# Reading a Nanobody Interface, Mutation by Mutation

The target is a DUF4180 domain-containing protein from Alphaproteobacteria; the sequence shown may be one domain of it.

Target sequence: MSTYTLPAAGPPIATEDDARDVVGDALGQGAELVVIPVERLSPDFFRLGTGLAGAVLQKFTNYRLRVAIVGDISAYAAKSAPLRDFVRESNRRGEVRFLASEAEL

Starting nanobody: EVQLVESGGGVVQPGGSLRLSCAASGSTVSGFYMAWYRQAPGKQRELVALISSGGGTESADSVKGRFTISRVNAKDTVYLQMNSLRPEDTALYYCYMFAFPGSPLGEYWGQGTLVTVSS

Computed backbone of the complex, before any changes:
Amino acid sequence: MSTYTLPAAGPPIATEDDARDVVGDALGQGAELVVIPVERLSPDFFRLGTGLAGAVLQKFTNYRLRVAIVGDISAYAAKSAPLRDFVRESNRRGEVRFLASEAEL
Amino acid sequence: EVQLVESGGGVVQPGGSLRLSCAASGSTVSGFYMAWYRQAPGKQRELVALISSGGGTESADSVKGRFTISRVNAKDTVYLQMNSLRPEDTALYYCYMFAFPGSPLGEYWGQGTLVTVSS
Repeated sequence: MSTYTLPAAGPPIATEDDARDVVGDALGQGAELVVIPVERLSPDFFRLGTGLAGAVLQKFTNYRLRVAIVGDISAYAAKSAPLRDFVRESNRRGEVRFLASEAEL
Repeated sequence: EVQLVESGGGVVQPGGSLRLSCAASGSTVSGFYMAWYRQAPGKQRELVALISSGGGTESADSVKGRFTISRVNAKDTVYLQMNSLRPEDTALYYCYMFAFPGSPLGEYWGQGTLVTVSS
């Protein structure tokens, strides 16, 4: 299975267009899994009421790309029960996973 | 087909209360995130309250202590109890339901129910 891993350094994915660019890069490599470090996501991604998580993740799943979001989200999760529930359900379904490290891939 | 139908809007005096309902058809609400948004004329649509599939809630600072979101999955319905209403709460209130990002079901919006708070 081919994997496209974003570098931790770089501009955050903050818009639907940013996600579309990443999807294009992934598809150009024939990737089936995209690994996104938490540092590459806008903080608004983790505020579910902004709608950014839905908009961004929908782009990947429209093209049948799996997503692994890697890094520490404990500060966000501590402040939001809806986010904790979102992460738990996402990990249970497996299409989009929130992982503490790449070792868990 | 999935549809969301809001009800319970109306005209109320400042300090009054309203309870909005949003009934889903074509799908259960179990397993979905549900939210209420509002949009006043000339303003951006804003989140009012969000409830996760597991029942965790989050509210905008402007409505904390006054508005409570709840759900009754057996009725496929989400509610917004609005107390201590103020003129600035006047807006069109939308029900919003989304499955997991990337779900084939996507996200759904209701047509809205109007709340007017005036003396």

Every structure and every verdict below comes from a computer model, and none has been tested at the bench.

## CDR2 and CDR1: positions 50, 52 and 33

The first mutant, L50T/S52G, changes two CDR2 residues of the starting nanobody, which serves as the first parent. It is inferior by the score, so the parent stays. L50T trades a greasy side chain for a smaller, more polar one, and S52G removes a hydroxyl group. The model settles on no reliable placement for either the parent or the mutant, so there are no contacts to explain the result.

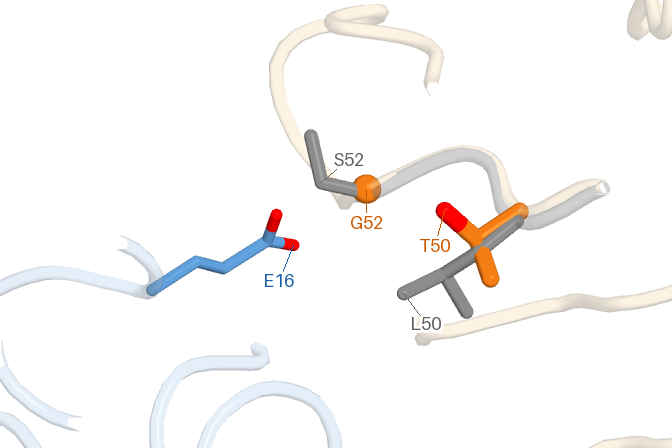
L50T and S52G in the binder, old side chains gray and new ones orange, with the target's E16 in blue. These views use one predicted model apiece and draw its polar contacts as dashes; the text goes by what most predictions agree on, which may be fewer bonds.

The next mutant pairs Y33V in CDR1 with S52I in CDR2. It underperforms the parent in silico and is set aside. Y33V gives up an aromatic ring and its hydroxyl; S52I replaces a small polar side chain with a larger, nonpolar one. Again neither version has a dependable pose, so the chemistry can be described but not tied to a place on the target.

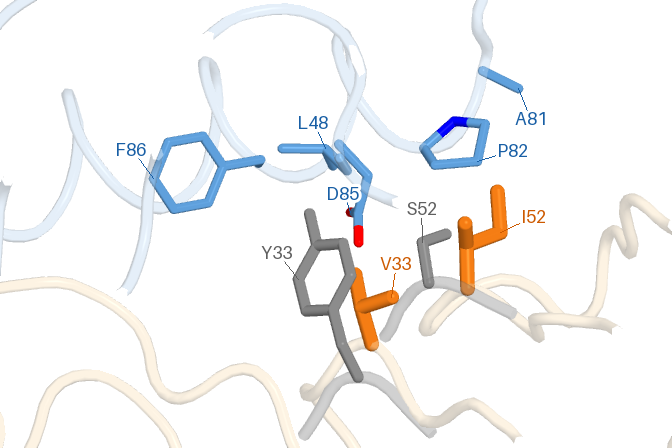
Y33V and S52I in the binder, with L48, A81, P82, D85 and F86 of the target.

## CDR3: positions 103 and 107

S103R/E107Q changes two CDR3 residues. This mutant is more likely to bind, by the model, and becomes the parent. It also has a pose that can be read. In it, the binder's R103 sits near the target's R93, and two positive charges side by side normally repel, so that contact does not explain the gain. The binder's Q107, which has lost the negative charge of glutamate, has no lasting contact with the target here. The two mutations came together, and the contacts do not say which one helps.

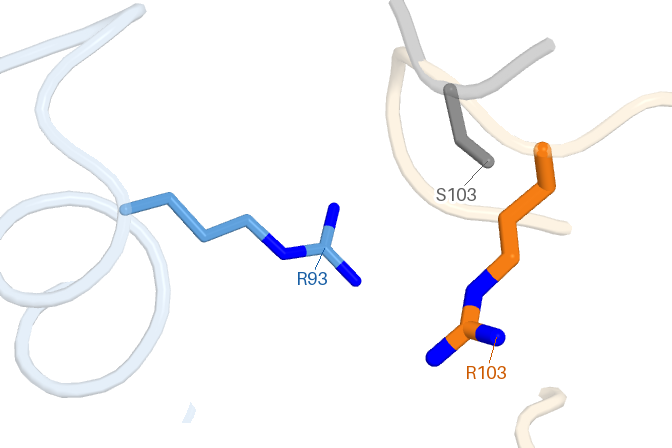
S103R in the binder, beside R93 of the target.

## CDR2 against the target's S80–D85 stretch

G56L/Y96L joins a CDR2 mutation to one in CDR3. The mutant is expected to be a weaker binder than the parent, which is kept. In the parent, G56 uses its backbone to hydrogen-bond the target's D85, while Y96 only grazes the target's G51. The mutant has no reliable pose, so both contacts go unreplaced. One plausible reason is that leucine puts a bulky, nonpolar side chain close to a charged aspartate, though Y96L may contribute too.

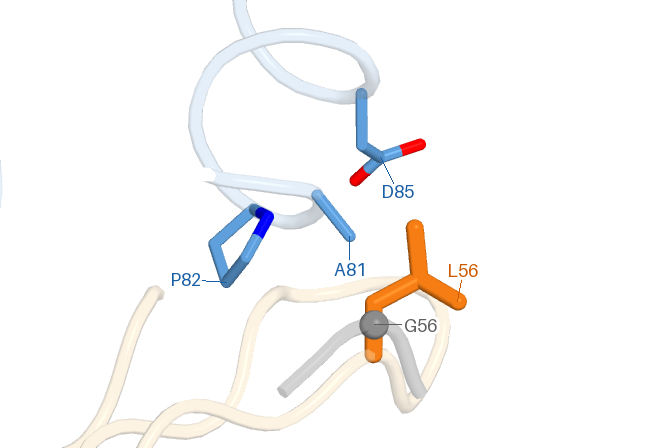
G56L in the binder, with A81, P82 and D85 of the target.

L50V/E58D trims two CDR2 side chains while keeping the character of each: one stays nonpolar, the other acidic. Even so, the mutant is far inferior by the score, and the parent stays. In the parent, L50 lies against the target's L48 and P82, and E58 hydrogen-bonds the target's S80 while also resting on P82. The mutant's pose cannot be trusted. Both replacements are shorter, so they may reach these target residues less well, but the pair cannot be split into separate effects.

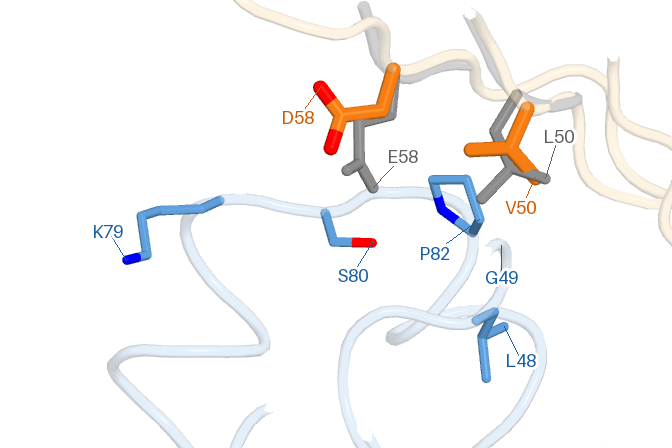
L50V and E58D in the binder, with L48, G49, K79, S80 and P82 of the target.

S52Y, also in CDR2, is tried alone. It is much less likely to bind, by the model, and the parent is retained. The parent's S52 rests against the target's P82 and D85 and hydrogen-bonds D85. Tyrosine keeps a hydroxyl group but carries it on a large aromatic ring, and the model no longer finds a dependable pose. Size is the likely problem: the space that holds a serine may not admit a ring.

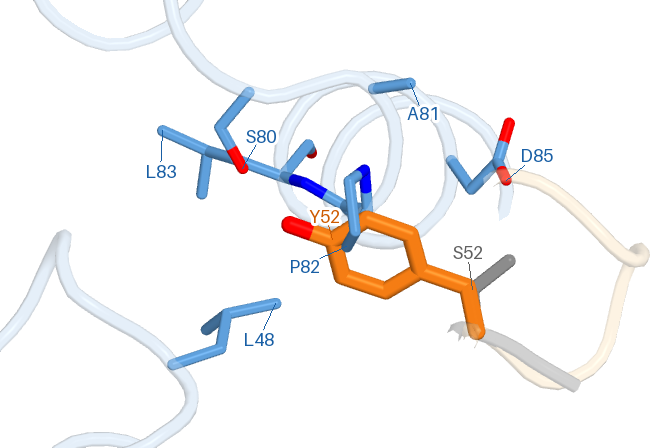
S52Y in the binder, laid onto the earlier design's pose, with L48, S80, A81, P82, L83 and D85 of the target.

L50G, another single mutation, strips the CDR2 leucine of its side chain. The mutant underperforms the parent in silico by a wide margin and is not carried forward. The parent's L50 covers the target's L48 and P82, both nonpolar. Glycine has nothing to cover them with, and the reliable pose disappears. Because nothing else changes, this result points to the leucine side chain itself as important to the prediction.

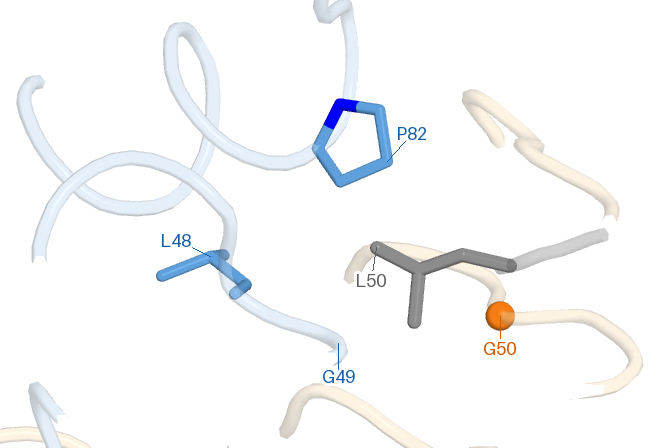
L50G in the binder, with L48, G49 and P82 of the target.

## CDR1: position 32

F32P replaces an aromatic CDR1 residue with a smaller, more rigid one. The mutant is expected to be a stronger binder and becomes the parent. F32 had no lasting contact with the target, whereas P32 rests against the target's F86. The whole pose also shifts. The backbone of the binder's G54 now hydrogen-bonds the target's D85, and the binder's F98 settles against the target's G54 and F86. In exchange, the binder's Y33 loses its hydrogen bonds to the backbones of P82 and F86 and its packing against P82. Compact, nonpolar proline may simply suit the surface around F86 better than a second large ring.

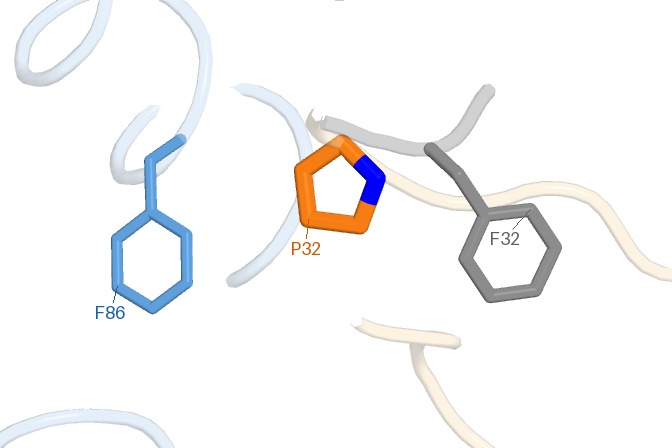
F32P in the binder, the old binder laid onto the new pose, with F86 of the target.

## CDR2 and CDR3 together: positions 56, 98, 52 and 107

G56N/F98L makes one change in CDR2 and one in CDR3. The mutant is superior by the score and becomes the parent. G56 had only light contact with the target's A81, P82 and D85; N56 now lies against A81 and P82 and hydrogen-bonds D85, a natural partnership between a polar amide and an acid. L98 covers the target's G54 and F86 just as F98 did. Nearby, the binder's L105 gains contact with the target's L57 and a backbone hydrogen bond to T61, and Q107 reaches A55. Y33 loses F86, and P101 loses E95. The credit belongs to the pair.

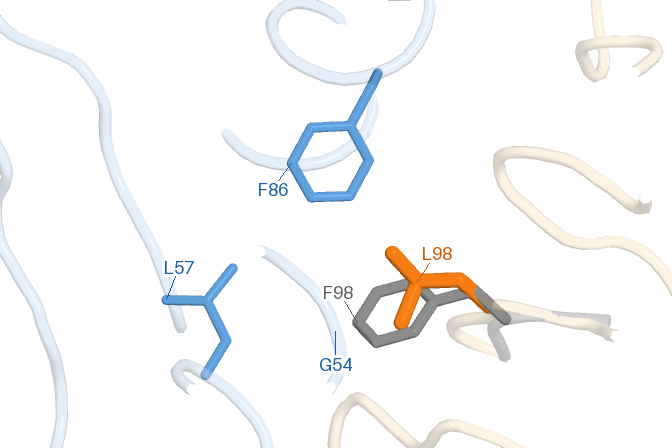
F98L in the binder, with G54, L57 and F86 of the target.

S52G/L98Y returns to CDR2 and CDR3. This mutant is less likely to bind, by the model, and the parent stays. Y98 still covers the target's G54 and F86, but G52 has only faint contact with P82 and D85 where S52 had made a hydrogen bond to D85. The binder's S53 gains a bond to E89, and Q107 gains a backbone bond to Q58. Against that, Y33 loses its bond to the backbone of L48, N56 loses D85, and L105 loses L57. Glycine has no hydroxyl to offer D85, which may be part of the cost.

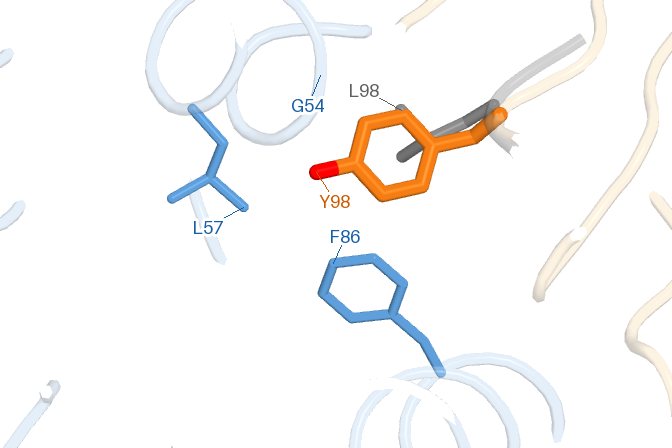
L98Y in the binder, with G54, L57 and F86 of the target.

S52T, on its own, adds one methyl group to the CDR2 serine and keeps the hydroxyl. It underperforms in silico, and the parent is kept. T52 preserves everything S52 did: contact with the target's P82 and D85, and the hydrogen bond to D85. The visible loss is next door, where the binder's E58 lets go of S80 and P82. The extra bulk may disturb that neighbor.

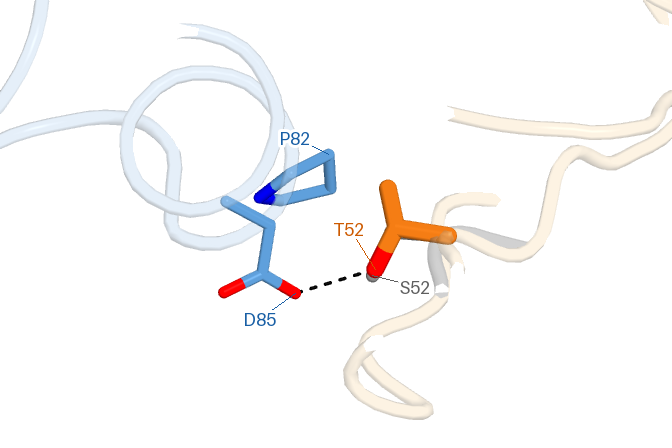
S52T in the binder, with P82 and D85 of the target.

N56W/Q107P alters CDR2 and CDR3 at once. The mutant is expected to be a much weaker binder, so the parent stands. There, N56 lies against the target's A81 and P82 and hydrogen-bonds D85. Q107 lies against G54 and A55, and its side chain hydrogen-bonds both the backbone of A55 and Q58. The mutant has no trustworthy pose. Neither tryptophan nor proline has the amide side chain that made those bonds, which may explain the fall.

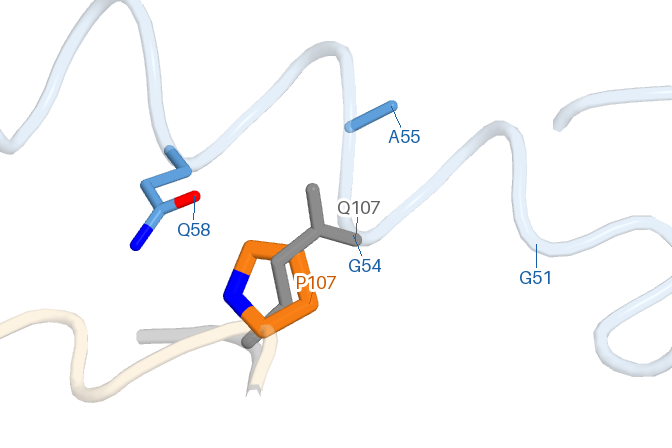
Q107P in the binder, laid onto the earlier design's pose, with G51, G54, A55 and Q58 of the target.

N56I/Q107L touches the same two positions, this time with nonpolar side chains of more moderate size. It is far inferior by the score, and the parent is unchanged. The same contacts to the target's D85, A55 and Q58 are at stake, and again no reliable pose replaces them. Isoleucine and leucine cannot form side-chain hydrogen bonds, so lost polarity is a reasonable suspect. Since both positions change together, their shares remain unknown.

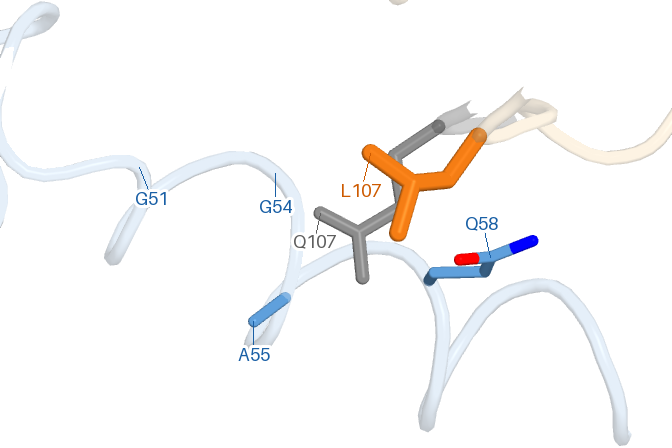
Q107L in the binder, with G51, G54, A55 and Q58 of the target.

## CDR1 beside CDR3 and CDR2: positions 33, 98, 32 and 54

Y33R/L98E places a charge in CDR1 and another in CDR3. The mutant is far less likely to bind, by the model, and is dropped. The parent's Y33 touches the target's L48 and hydrogen-bonds its backbone, while L98 covers the target's G54 and F86. With arginine and glutamate there, the pose is no longer dependable. Charged side chains are poorly matched to nonpolar neighbors such as L48 and F86, a likely reason for the loss.

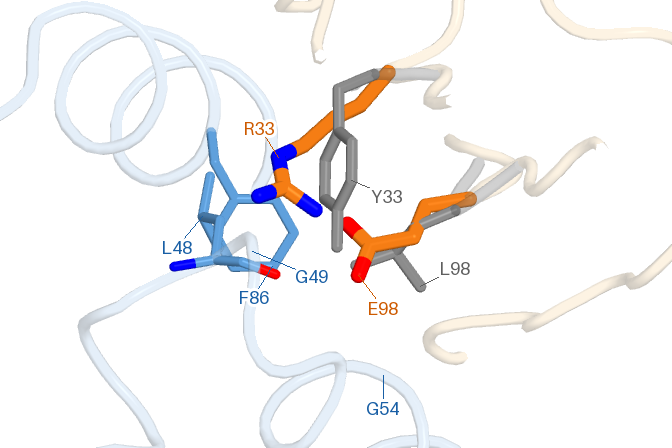
Y33R and L98E in the binder, laid onto the earlier design's pose, with L48, G49, G54 and F86 of the target.

P32F puts the original phenylalanine back into CDR1, now within the improved parent. The mutant is inferior by the score, and the parent keeps its proline. F32 loses the steady contact that P32 has with the target's F86. Elsewhere in the binder, L50 loses L48, N56 loses P82 and E58 loses S80; Q107 gains a backbone hydrogen bond to Q58. As before, the larger ring seems to suit this spot less well than proline.

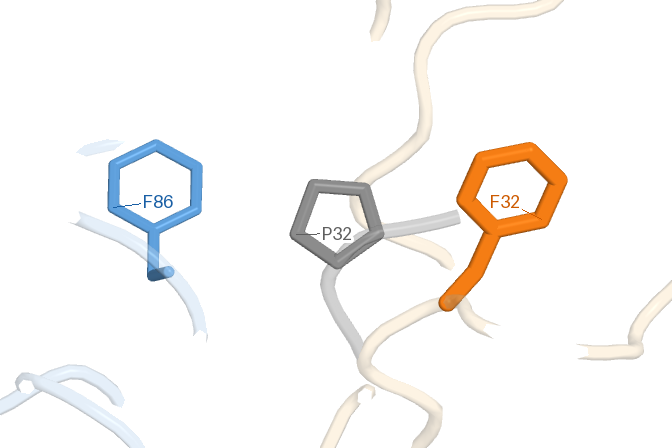
P32F in the binder, with F86 of the target.

Y33M/G54A changes one residue in CDR1 and one in CDR2. The mutant outperforms the parent in silico and takes its place. The contacts at the two positions actually thin out: M33 only brushes the target's L48, without the hydrogen bond Y33 made to its backbone, and A54 has slight contact with D85 in place of the backbone bond from the binder's G54. The one gain is a backbone hydrogen bond from Q107 to the target's Q58. That hardly accounts for the improvement, and neither mutation can be credited alone.

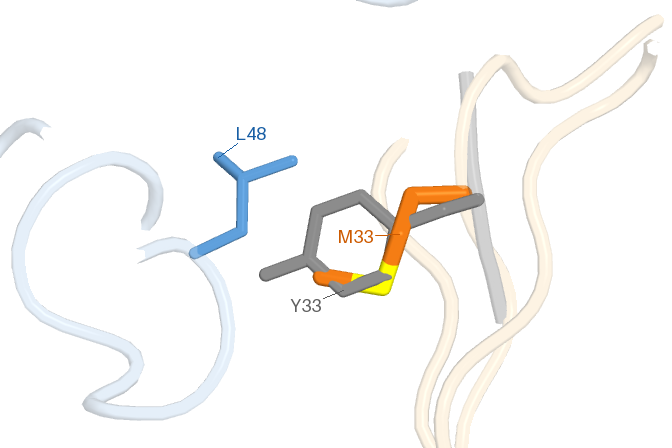
Y33M in the binder, with L48 of the target.

## CDR3: positions 100 and 105

F100Q/L105T makes two CDR3 side chains more polar. The mutant is expected to be a weaker binder, and the parent stays. Q100 still lies against the target's E89, S90 and R93, but trades the backbone hydrogen bond to R93 for a side-chain bond to the backbone of S90. The larger change is at 105. L105 covers the target's L57 and F86 and makes a backbone bond to T61; T105 only skims Q58 and T61. The binder's P104 also loses T61. Threonine is smaller and more polar than leucine, so it probably covers this nonpolar patch less well.

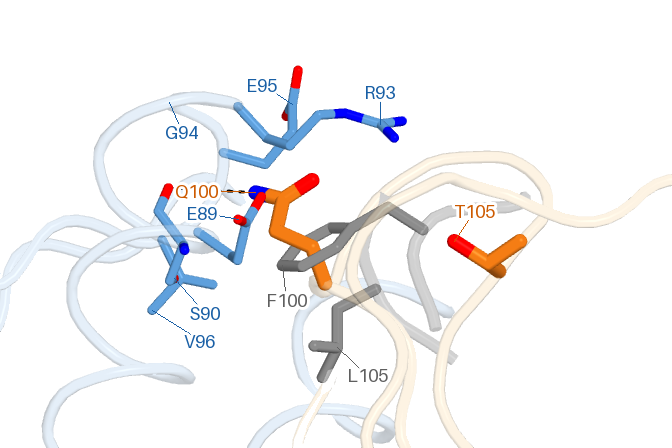
F100Q and L105T in the binder, the old binder laid onto the new pose, with E89, S90, R93, G94, E95 and V96 of the target.

## CDR2: positions 50, 54 and 57

L50F/A54S enlarges one CDR2 side chain and adds a hydroxyl to another. The mutant underperforms in silico by a large margin, leaving the parent in place. F50 moves off the target's L48 and P82 and lies against G49 instead. S54 has light contact with D85 and R88, little different from A54's light contact with D85. The binder's E58 also loses its hydrogen bond to S80. An aromatic ring may be too large for the place leucine fills, although A54S could share the blame.

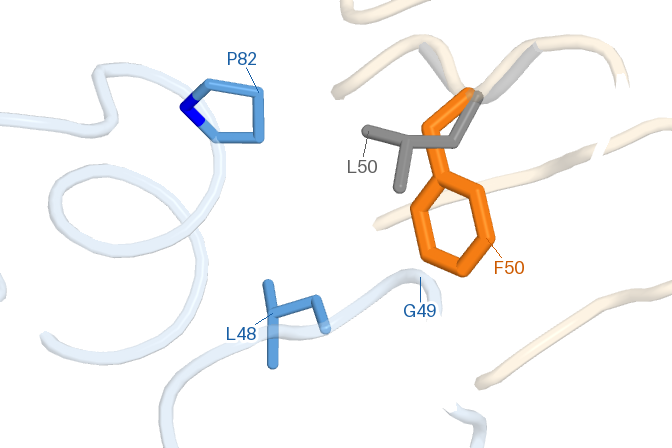
L50F in the binder, with L48, G49 and P82 of the target.

L50I/T57V makes two conservative changes in CDR2. The mutant is less likely to bind, by the model, and the parent is retained. I50 still lies against the target's L48 and P82, and V57 touches P82 as lightly as T57 did. The listed contacts are the same before and after, so they do not explain the drop.

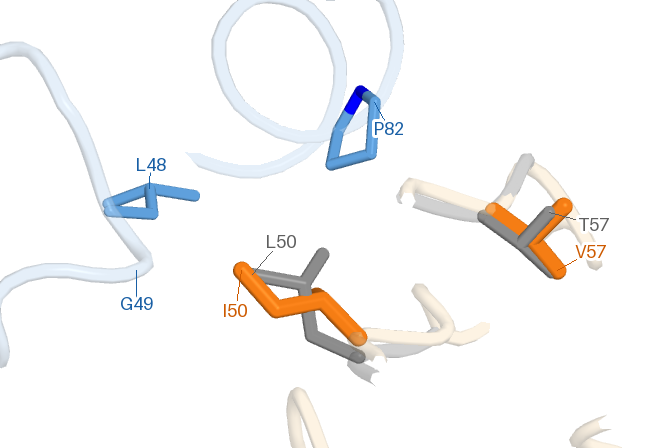
L50I and T57V in the binder, with L48, G49 and P82 of the target.

## The best design and what this target wants

The overall best is the Y33M/G54A mutant, which also carries S103R, E107Q, F32P, G56N and F98L. It is far superior to the starting nanobody by the score, and its predicted interface is confident.

Best design: EVQLVESGGGVVQPGGSLRLSCAASGSTVSGPMMAWYRQAPGKQRELVALISSAGNTESADSVKGRFTISRVNAKDTVYLQMNSLRPEDTALYYCYMLAFPGRPLGQYWGQGTLVTVSS

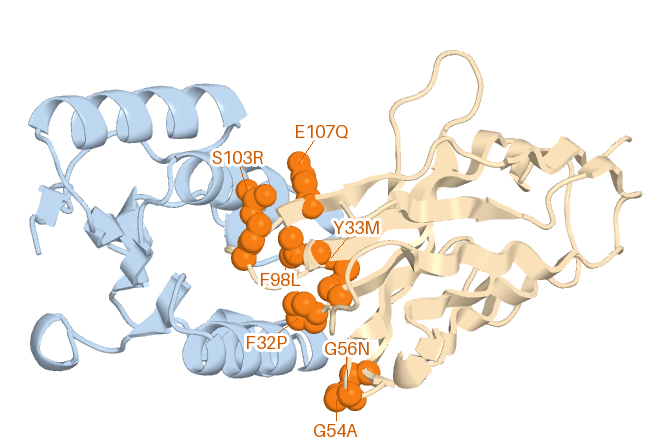
The whole final complex, target pale blue and binder pale orange, with the side chains that differ from the start as orange spheres.

The predictions favor a binder that covers the target's nonpolar residues and meets its polar ones with small, well-matched groups. At position 50 they favor leucine, against L48 and P82: glycine alone fares far worse, and threonine, valine, phenylalanine and isoleucine all lose in pairs. At 52 they favor serine, which bonds D85; even threonine, which keeps that bond, ranks lower. Glutamate at 58 reaches S80 and P82, though its one replacement was tested alongside another.

Asparagine at 56, bonding D85, and glutamine at 107, bonding A55 and Q58, look like the right polar choices, with bulky or nonpolar substitutes best avoided. That advice rests on paired mutations. Proline at 32, beside F86, has the clearest support, since it wins going in and loses coming out.

In CDR3, leucine at 98 covers G54 and F86, and leucine at 105 covers L57 and F86; a charge at 98 or a polar residue at 105 appears unwise. Phenylalanine at 100 rests on E89, S90 and R93, but its own value is not isolated. The benefits of R103, M33 and A54 remain unexplained by contacts, so they are better kept as part of this design than taken as general rules.